# Antibody substitutions against a flagellar brake protein

A phenylalanine on a glutamate-rich helix stood out in the modelled antibody site on the flagellar brake protein from Oceanospirillaceae. The site also took in a nearby strand and loops.

Target sequence, possibly a single domain: MHEMEASSEMLLESHFIWHEIRVGDLITLEANLEDDGLLLLSHDRPYQVLAKLDLAPGNQVFVVQSDITGDLVYVHPFLVASYDNSPDPSPVM

Starting antibody Fv: VH: QVQLQESGPGLVKPSETLSLTCTVSGHSVSFNSWHWVRQAPGKGLEWLGVIGPGGGTRYNTPFTSRLTISVDTSKNQFSLKLSSVTAADTAVYYCARSRSKSFPHWGQGTLVTVSS VL: EIVLTQSPDFQSVTPKEKVTITCRASQSVGKALHWYQQKPDQSPKLLIKHASTLQSGIPSRFSGSGSGTDFTLTINSLEAEDAATYYCQQSYRTTSTFGQGTKLEIK

This is the structural model for those sequences.
């Protein structure tokens, strides 16, 4: 799915997901992510969030590395099915 | 160690608003997701909703019109307001902190009775 | 809404026996399925997270398995202190639901 129409519910859910997940967390996708039939990310395994980018309103993404191509891949929050937190950081004083 | 403690009135009249507060110690309320879960007497657990680090909320579908979850960062608290209550809202109410979307930390629970 | 159905609702078991409790989701939740123990007048206690990961401090006689729609909690040698009600919780995406619970008693 190269481009999806966003609904207000999709945008609210994406906003929630993007803020809840931190760099270093592992994410699992709802479906395989492909580009022109080339598998980039599999829903069968977790990916570590390497960065979070706030590209534009409604276009906030996670950056992961494809285990298949080695390329950095943008993941929209809507595609995230679940996540696993990295260890707690030190408390903010 | 993270600790959570529910507080609020134990008795609420029908049609009024149930209001509870969870006081968090040992961690900042601003950095995690905070949940409300309830359990009617003799019944199972029912997830009500969550407030996340960005201030966004997600509610269980039956409660979307009646439930508000909010944060007070100055008191390190988060709160529940459930409007238009009936006897069906009588339950033990728990607050919880999620980690990786599971709940390793719970308050002790507080019974709220809805009765005339 | 994702409905979780536990089986059985109630089970009376002999100490030292193996106990199996199941949780079935109405649609796939991947591994976003967690197990809790609750004793009377106590808060729920996390046992297993992400289908199979044992929570710190939980005895190794507890284990979990499954993915997608079918999940199992196993107690390999039941002890008297394991008499409790057990719940599964799904956390797929941004909301959550609990199963209806399974009550275990000791014969």

All structures were computed, and every effect on binding was estimated from those models rather than measured. Numbering runs sequentially along each chain, without an antibody scheme. Antibody residues are marked heavy or light, and unmarked residues belong to the target. Each mutant was compared with its parent, the best design up to that point.

## 1. Light S91G and light T94F

Light S91 grazed A81, while light T94 hydrogen-bonded to E13 and lay against E13, F16 and I17. With glycine and phenylalanine in their respective places, predicted affinity fell sharply. The mutant could not be placed reliably on the target, and the two effects could not be separated.

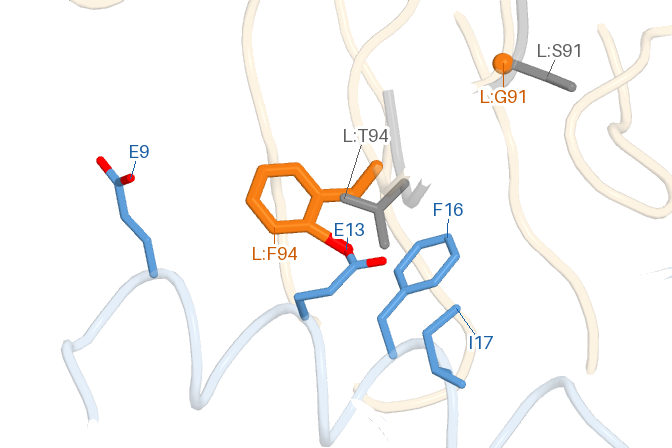
Light T94F and light S91G with E9, E13, F16 and I17, showing old side chains in gray, new ones in orange and target residues in blue. Each close-up shows one of several predicted models, with close polar atoms joined by dashes; the text goes by what most predictions agree on, which may be fewer bonds.

## 2. Heavy V50L

Heavy V50 rested against F16. Leucine was predicted to diminish binding greatly. No dependable arrangement emerged, but the space beside the ring may have been too tight for a longer, differently branched side chain.

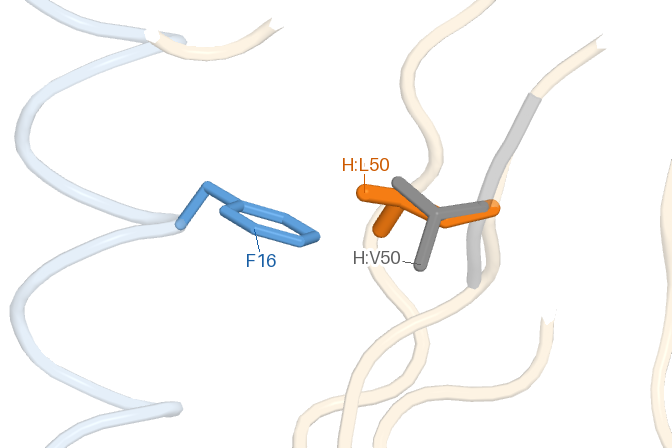
Heavy V50L, overlaid on the parent's pose, beside F16.

## 3. Heavy S100N

Heavy S100, in CDR-H3, hydrogen-bonded to D84 and N85. Asparagine left predicted affinity about the same and was not kept. It still touched D84 and bonded to the N85 backbone, and new contacts elsewhere may have offset the hydrogen bonds it gave up.

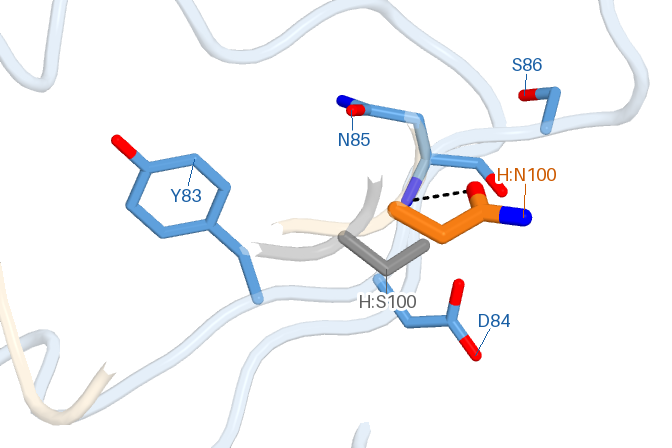
Heavy S100N with Y83, D84, N85 and S86.

## 4. Heavy F31D and heavy G56L

Heavy F31 had no consistent partner, and heavy G56 only brushed F16. Predicted affinity rose with the pair of substitutions, and this mutant became the parent. Heavy D31 hydrogen-bonded through its backbone to R22, while heavy L56 covered H15, F16 and H19. Either the polar contact or the added burial of the helix could have helped.

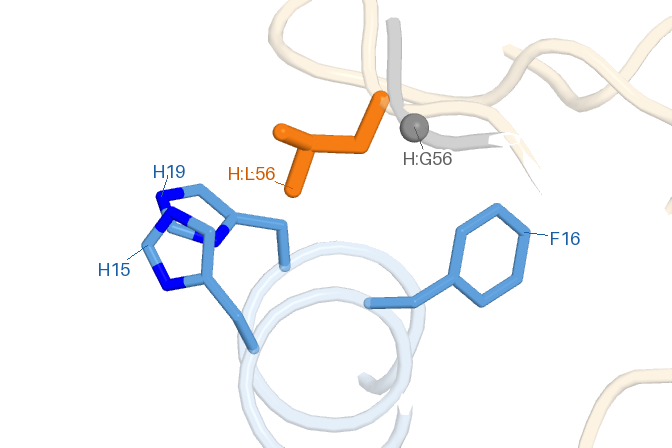
Heavy G56L with H15, F16 and H19.

## 5. Light A32N

Light A32 made only glancing contact with S82. Asparagine was predicted to boost binding and was carried forward. It hydrogen-bonded to the backbone of A81, probably satisfying a polar group on the strand as a methyl side chain could not. Heavy R99 also gained a salt bridge to D88, though some other contacts lapsed.

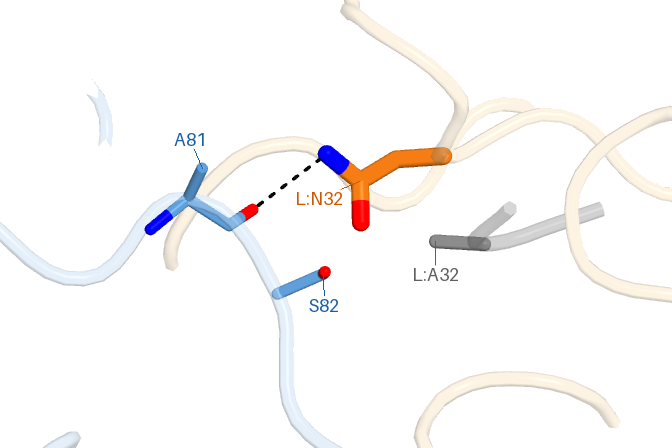
Light A32N beside A81 and S82.

## 6. Heavy R58F and heavy R97K

In the parent, heavy R58 formed salt bridges with E9 and E13 and leaned on F16, while heavy R97 paired with D88. The double mutant had lower predicted affinity. Heavy F58 lay against L12, E13 and F16, but heavy K97 found no lasting partner. Nonpolar contact apparently did not repay the lost charge pairs, although neither substitution was tested alone.

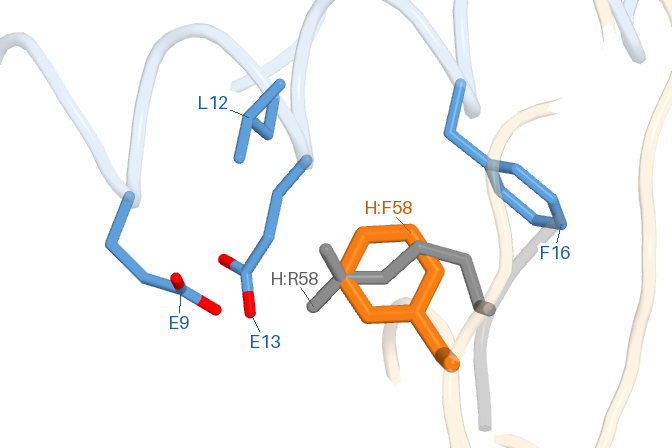
Heavy R58F with E9, L12, E13 and F16.

## 7. Light T94Y

Tyrosine replaced light T94, which bonded to E13 and nestled against F16 and I17. Predicted affinity fell steeply. Light Y94 touched E9, L12 and E13 instead, bonding to E13 through its backbone, and several heavy-chain contacts disappeared. The ring seemed too large for the threonine's niche.

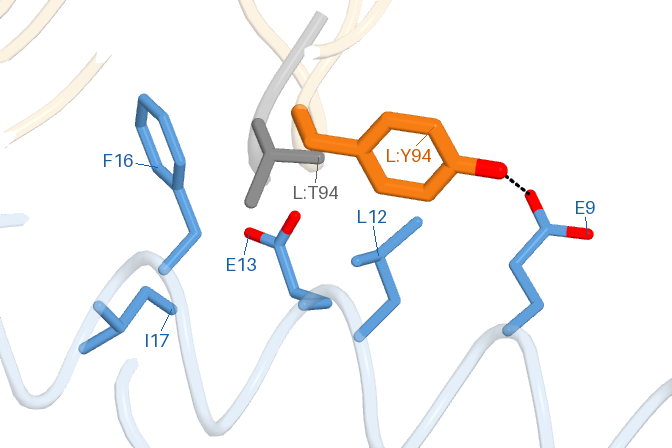
Light T94Y with E9, L12, E13, F16 and I17.

## 8. Heavy H27W

Heavy H27 scarcely reached D88. With tryptophan, predicted affinity was essentially unchanged, and the parent stayed. The larger ring made equally faint contact, suggesting a peripheral position.

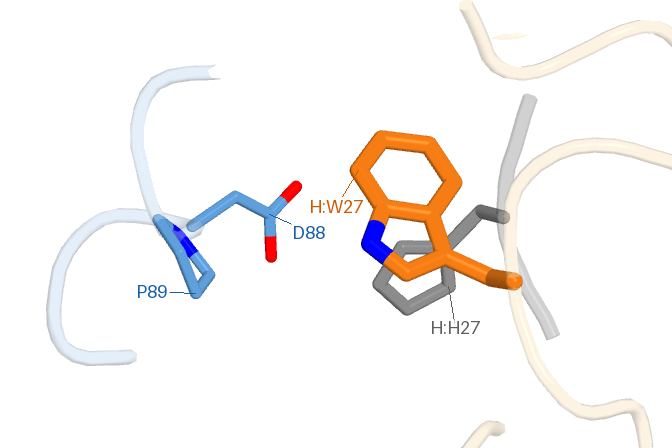
Heavy H27W near D88 and P89.

## 9. Heavy P53M and heavy L56R

Heavy P53 sat against H19 and E20, and heavy L56 against H15, F16 and H19. Together, these CDR-H2 substitutions were predicted to diminish binding severely. Heavy M53 contacted E20 and R22, and heavy R56 added hydrogen bonds to both histidines, but heavy K101 lost its salt bridge to E20. That loss, or the removal of proline's rigidity, may have outweighed the new contacts. Neither substitution could be singled out.

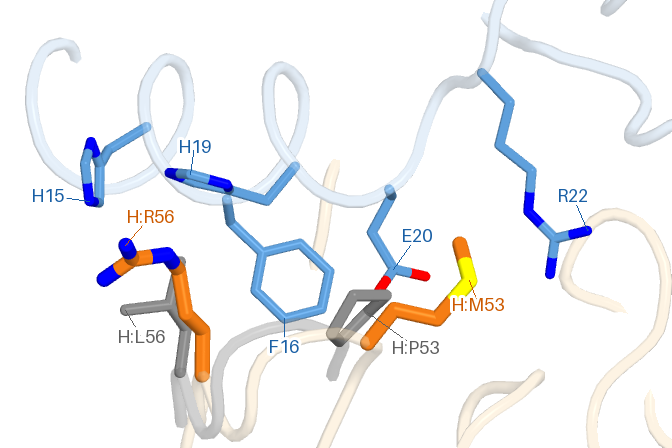
Heavy P53M and heavy L56R with H15, F16, H19, E20 and R22.

## 10. Light T94F

Phenylalanine now replaced light T94 as a single substitution, beside E13, F16 and I17. Predicted affinity was far lower. The ring touched the same residues without the hydrogen bond to E13, and heavy-chain contacts with H19, E20 and D84 were lost. As with tyrosine, bulk probably disturbed the wider fit.

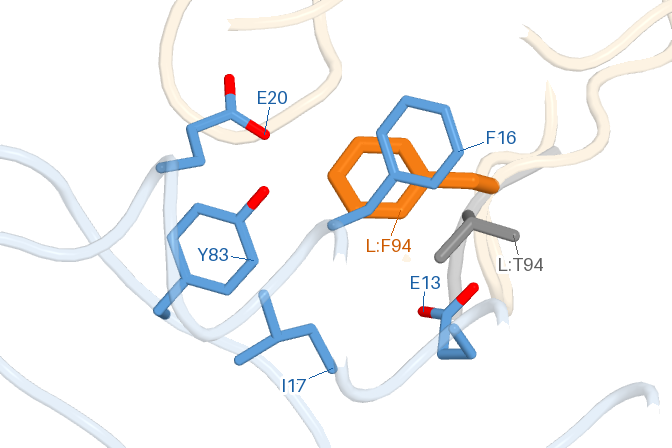
Light T94F with E13, F16, I17, E20 and Y83.

## 11. Heavy S33K

Heavy S33 hydrogen-bonded to E20. On substitution with lysine, predicted affinity fell a long way. The modelled complex was too uncertain to read, but a long side chain may not have fitted here despite its complementary charge.

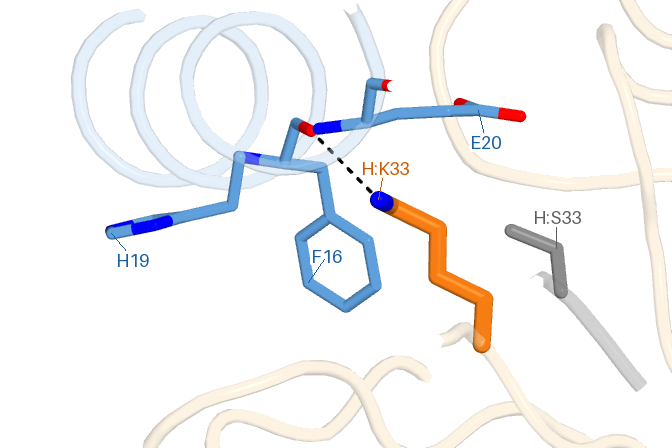
Heavy S33K with F16, H19 and E20.

## 12. Heavy K101Y

Heavy K101 formed a salt bridge with E20 and lay along Y83. Tyrosine was predicted to diminish binding. It contacted S82 and Y83 but offered E20 no positive charge, a likely cause of the decline. Light T94 also lost its hydrogen bond to E13.

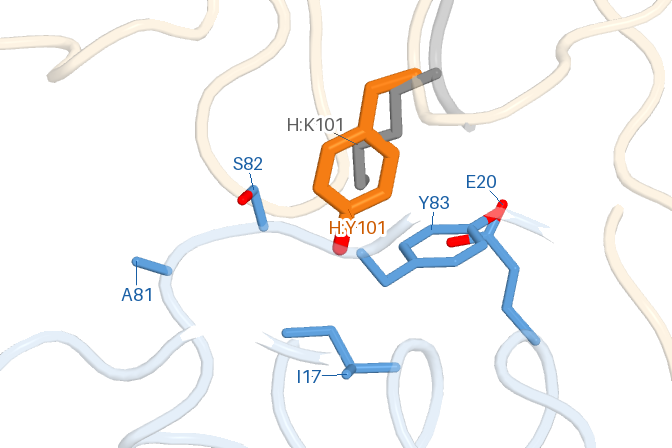
Heavy K101Y with I17, E20, A81, S82 and Y83.

## 13. Heavy S100T

Threonine replaced heavy S100, the hydrogen-bond partner of D84 and N85. Predicted affinity was higher, making this the new parent. Heavy T100 gave up the bonds to N85 but kept the one to D84 and reached Y83, plausibly because it retained a hydroxyl while adding a methyl group. Nearby, heavy R99 gained a salt bridge to D25 and heavy R97 lost its pairing with D88.

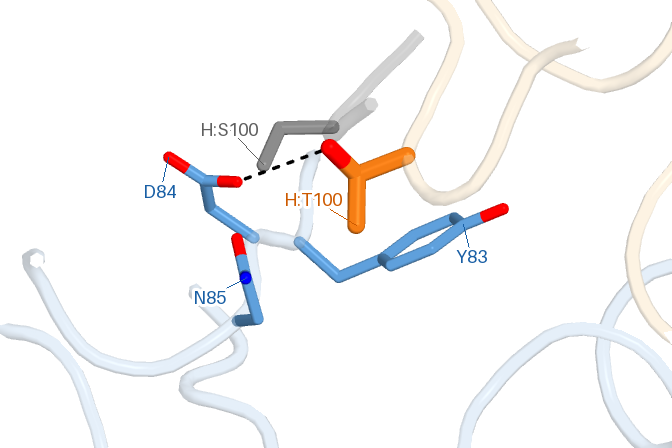
Heavy S100T with Y83, D84 and N85.

## 14. Heavy K101R

Heavy K101, still spanning E20 and Y83, was changed to arginine. Predicted affinity held about level, so lysine stayed. Arginine preserved both the salt bridge and the aromatic contact, suggesting that either long cation suited this position.

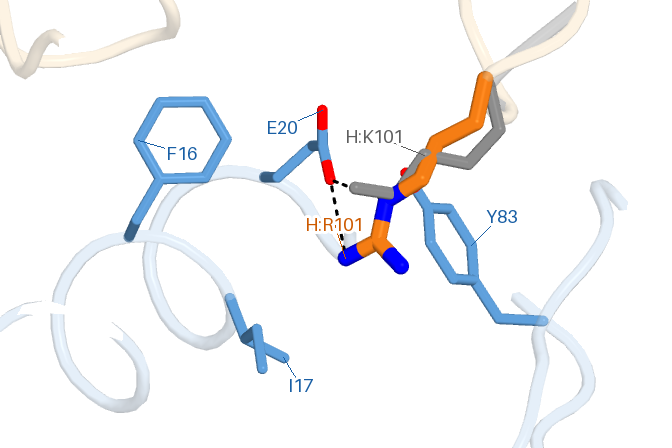
Heavy K101R with F16, I17, E20 and Y83.

## 15. Heavy L56T

Heavy L56 lay across H15, F16 and H19. Threonine made little difference to predicted affinity and was not adopted. It touched L12 and F16 and hydrogen-bonded to H15, apparently an even trade of nonpolar surface for a polar contact.

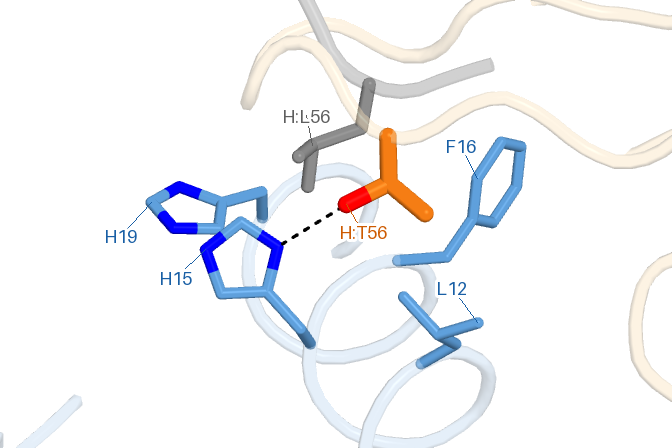
Heavy L56T with L12, H15, F16 and H19.

## 16. Light T94Y

Tyrosine was tried in the parent carrying heavy T100, where light T94 still engaged E13, F16 and I17. Predicted affinity was again much lower. This time no trustworthy placement emerged, but the outcome was consistent with too little room for a ring.

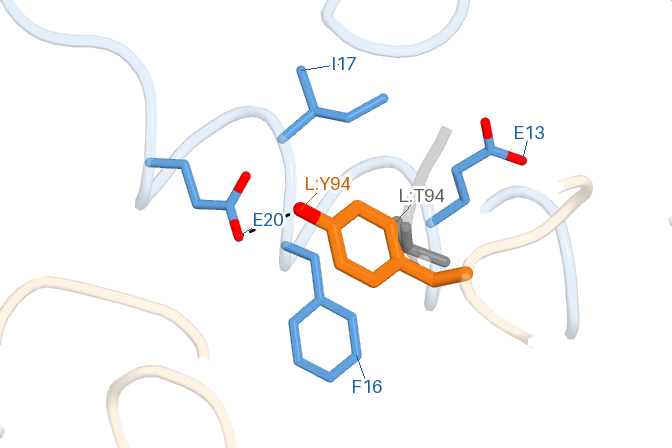
Light T94Y with E13, F16, I17 and E20.

## 17. Light R93N

Light R93 lay against E13, formed a salt bridge with E30 and hydrogen-bonded to the F78 backbone. Asparagine was predicted to diminish binding greatly. Of those contacts it kept only E13, and heavy K101 also lost its bridge to E20. The short, neutral amide presumably lacked the reach and charge to link these parts of the target.

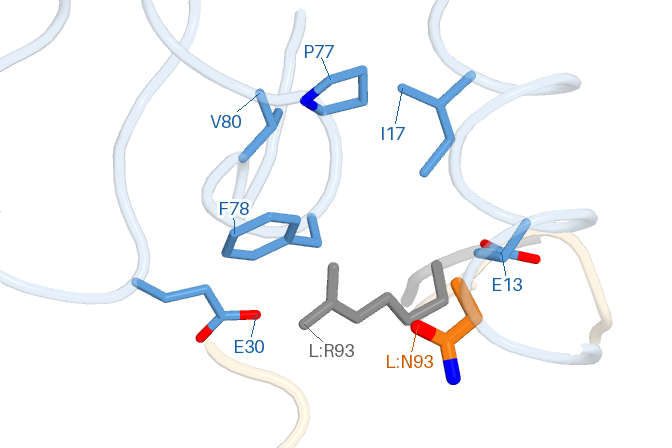
Light R93N with E13, I17, E30, P77, F78 and V80.

## The best design and what the predictions favored

Best design in the series: VH: QVQLQESGPGLVKPSETLSLTCTVSGHSVSDNSWHWVRQAPGKGLEWLGVIGPGGLTRYNTPFTSRLTISVDTSKNQFSLKLSSVTAADTAVYYCARSRTKSFPHWGQGTLVTVSS VL: EIVLTQSPDFQSVTPKEKVTITCRASQSVGKNLHWYQQKPDQSPKLLIKHASTLQSGIPSRFSGSGSGTDFTLTINSLEAEDAATYYCQQSYRTTSTFGQGTKLEIK

It carried heavy F31D, heavy G56L, heavy S100T and light A32N, and its predicted affinity was far higher than that of the starting Fv. Its interface was modelled with confidence and included a salt bridge from heavy D31 to R22.

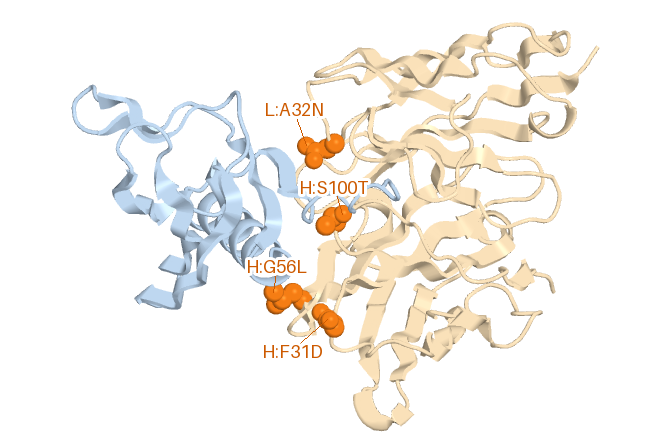
The whole final complex, with the target in pale blue, the antibody in pale orange and side chains that differ from the start as orange spheres.

Along the helix, the predictions favored compact side chains: light T94 against E13, F16 and I17, heavy V50 against F16, and heavy S33 at E20. Heavy position 56 was more permissive, with leucine and threonine faring alike. Leucine there and aspartate at heavy 31 were favored as a pair.

Around the acidic residues, they favored long cations where there was room: light R93 for E30, lysine or arginine at heavy 101 for E20, and possibly heavy R58 for E9. Along the strand, they preferred modest polar groups, with light N32 bonding to the A81 backbone and heavy T100 meeting Y83 and D84.

The predictions argued against aromatic rings at light 94, leucine at heavy 50, lysine at heavy 33, and neutral replacements at light 93 or heavy 101. They also disfavored heavy P53M with heavy L56R, and heavy R58F with heavy R97K, where new contacts came at the expense of existing salt bridges.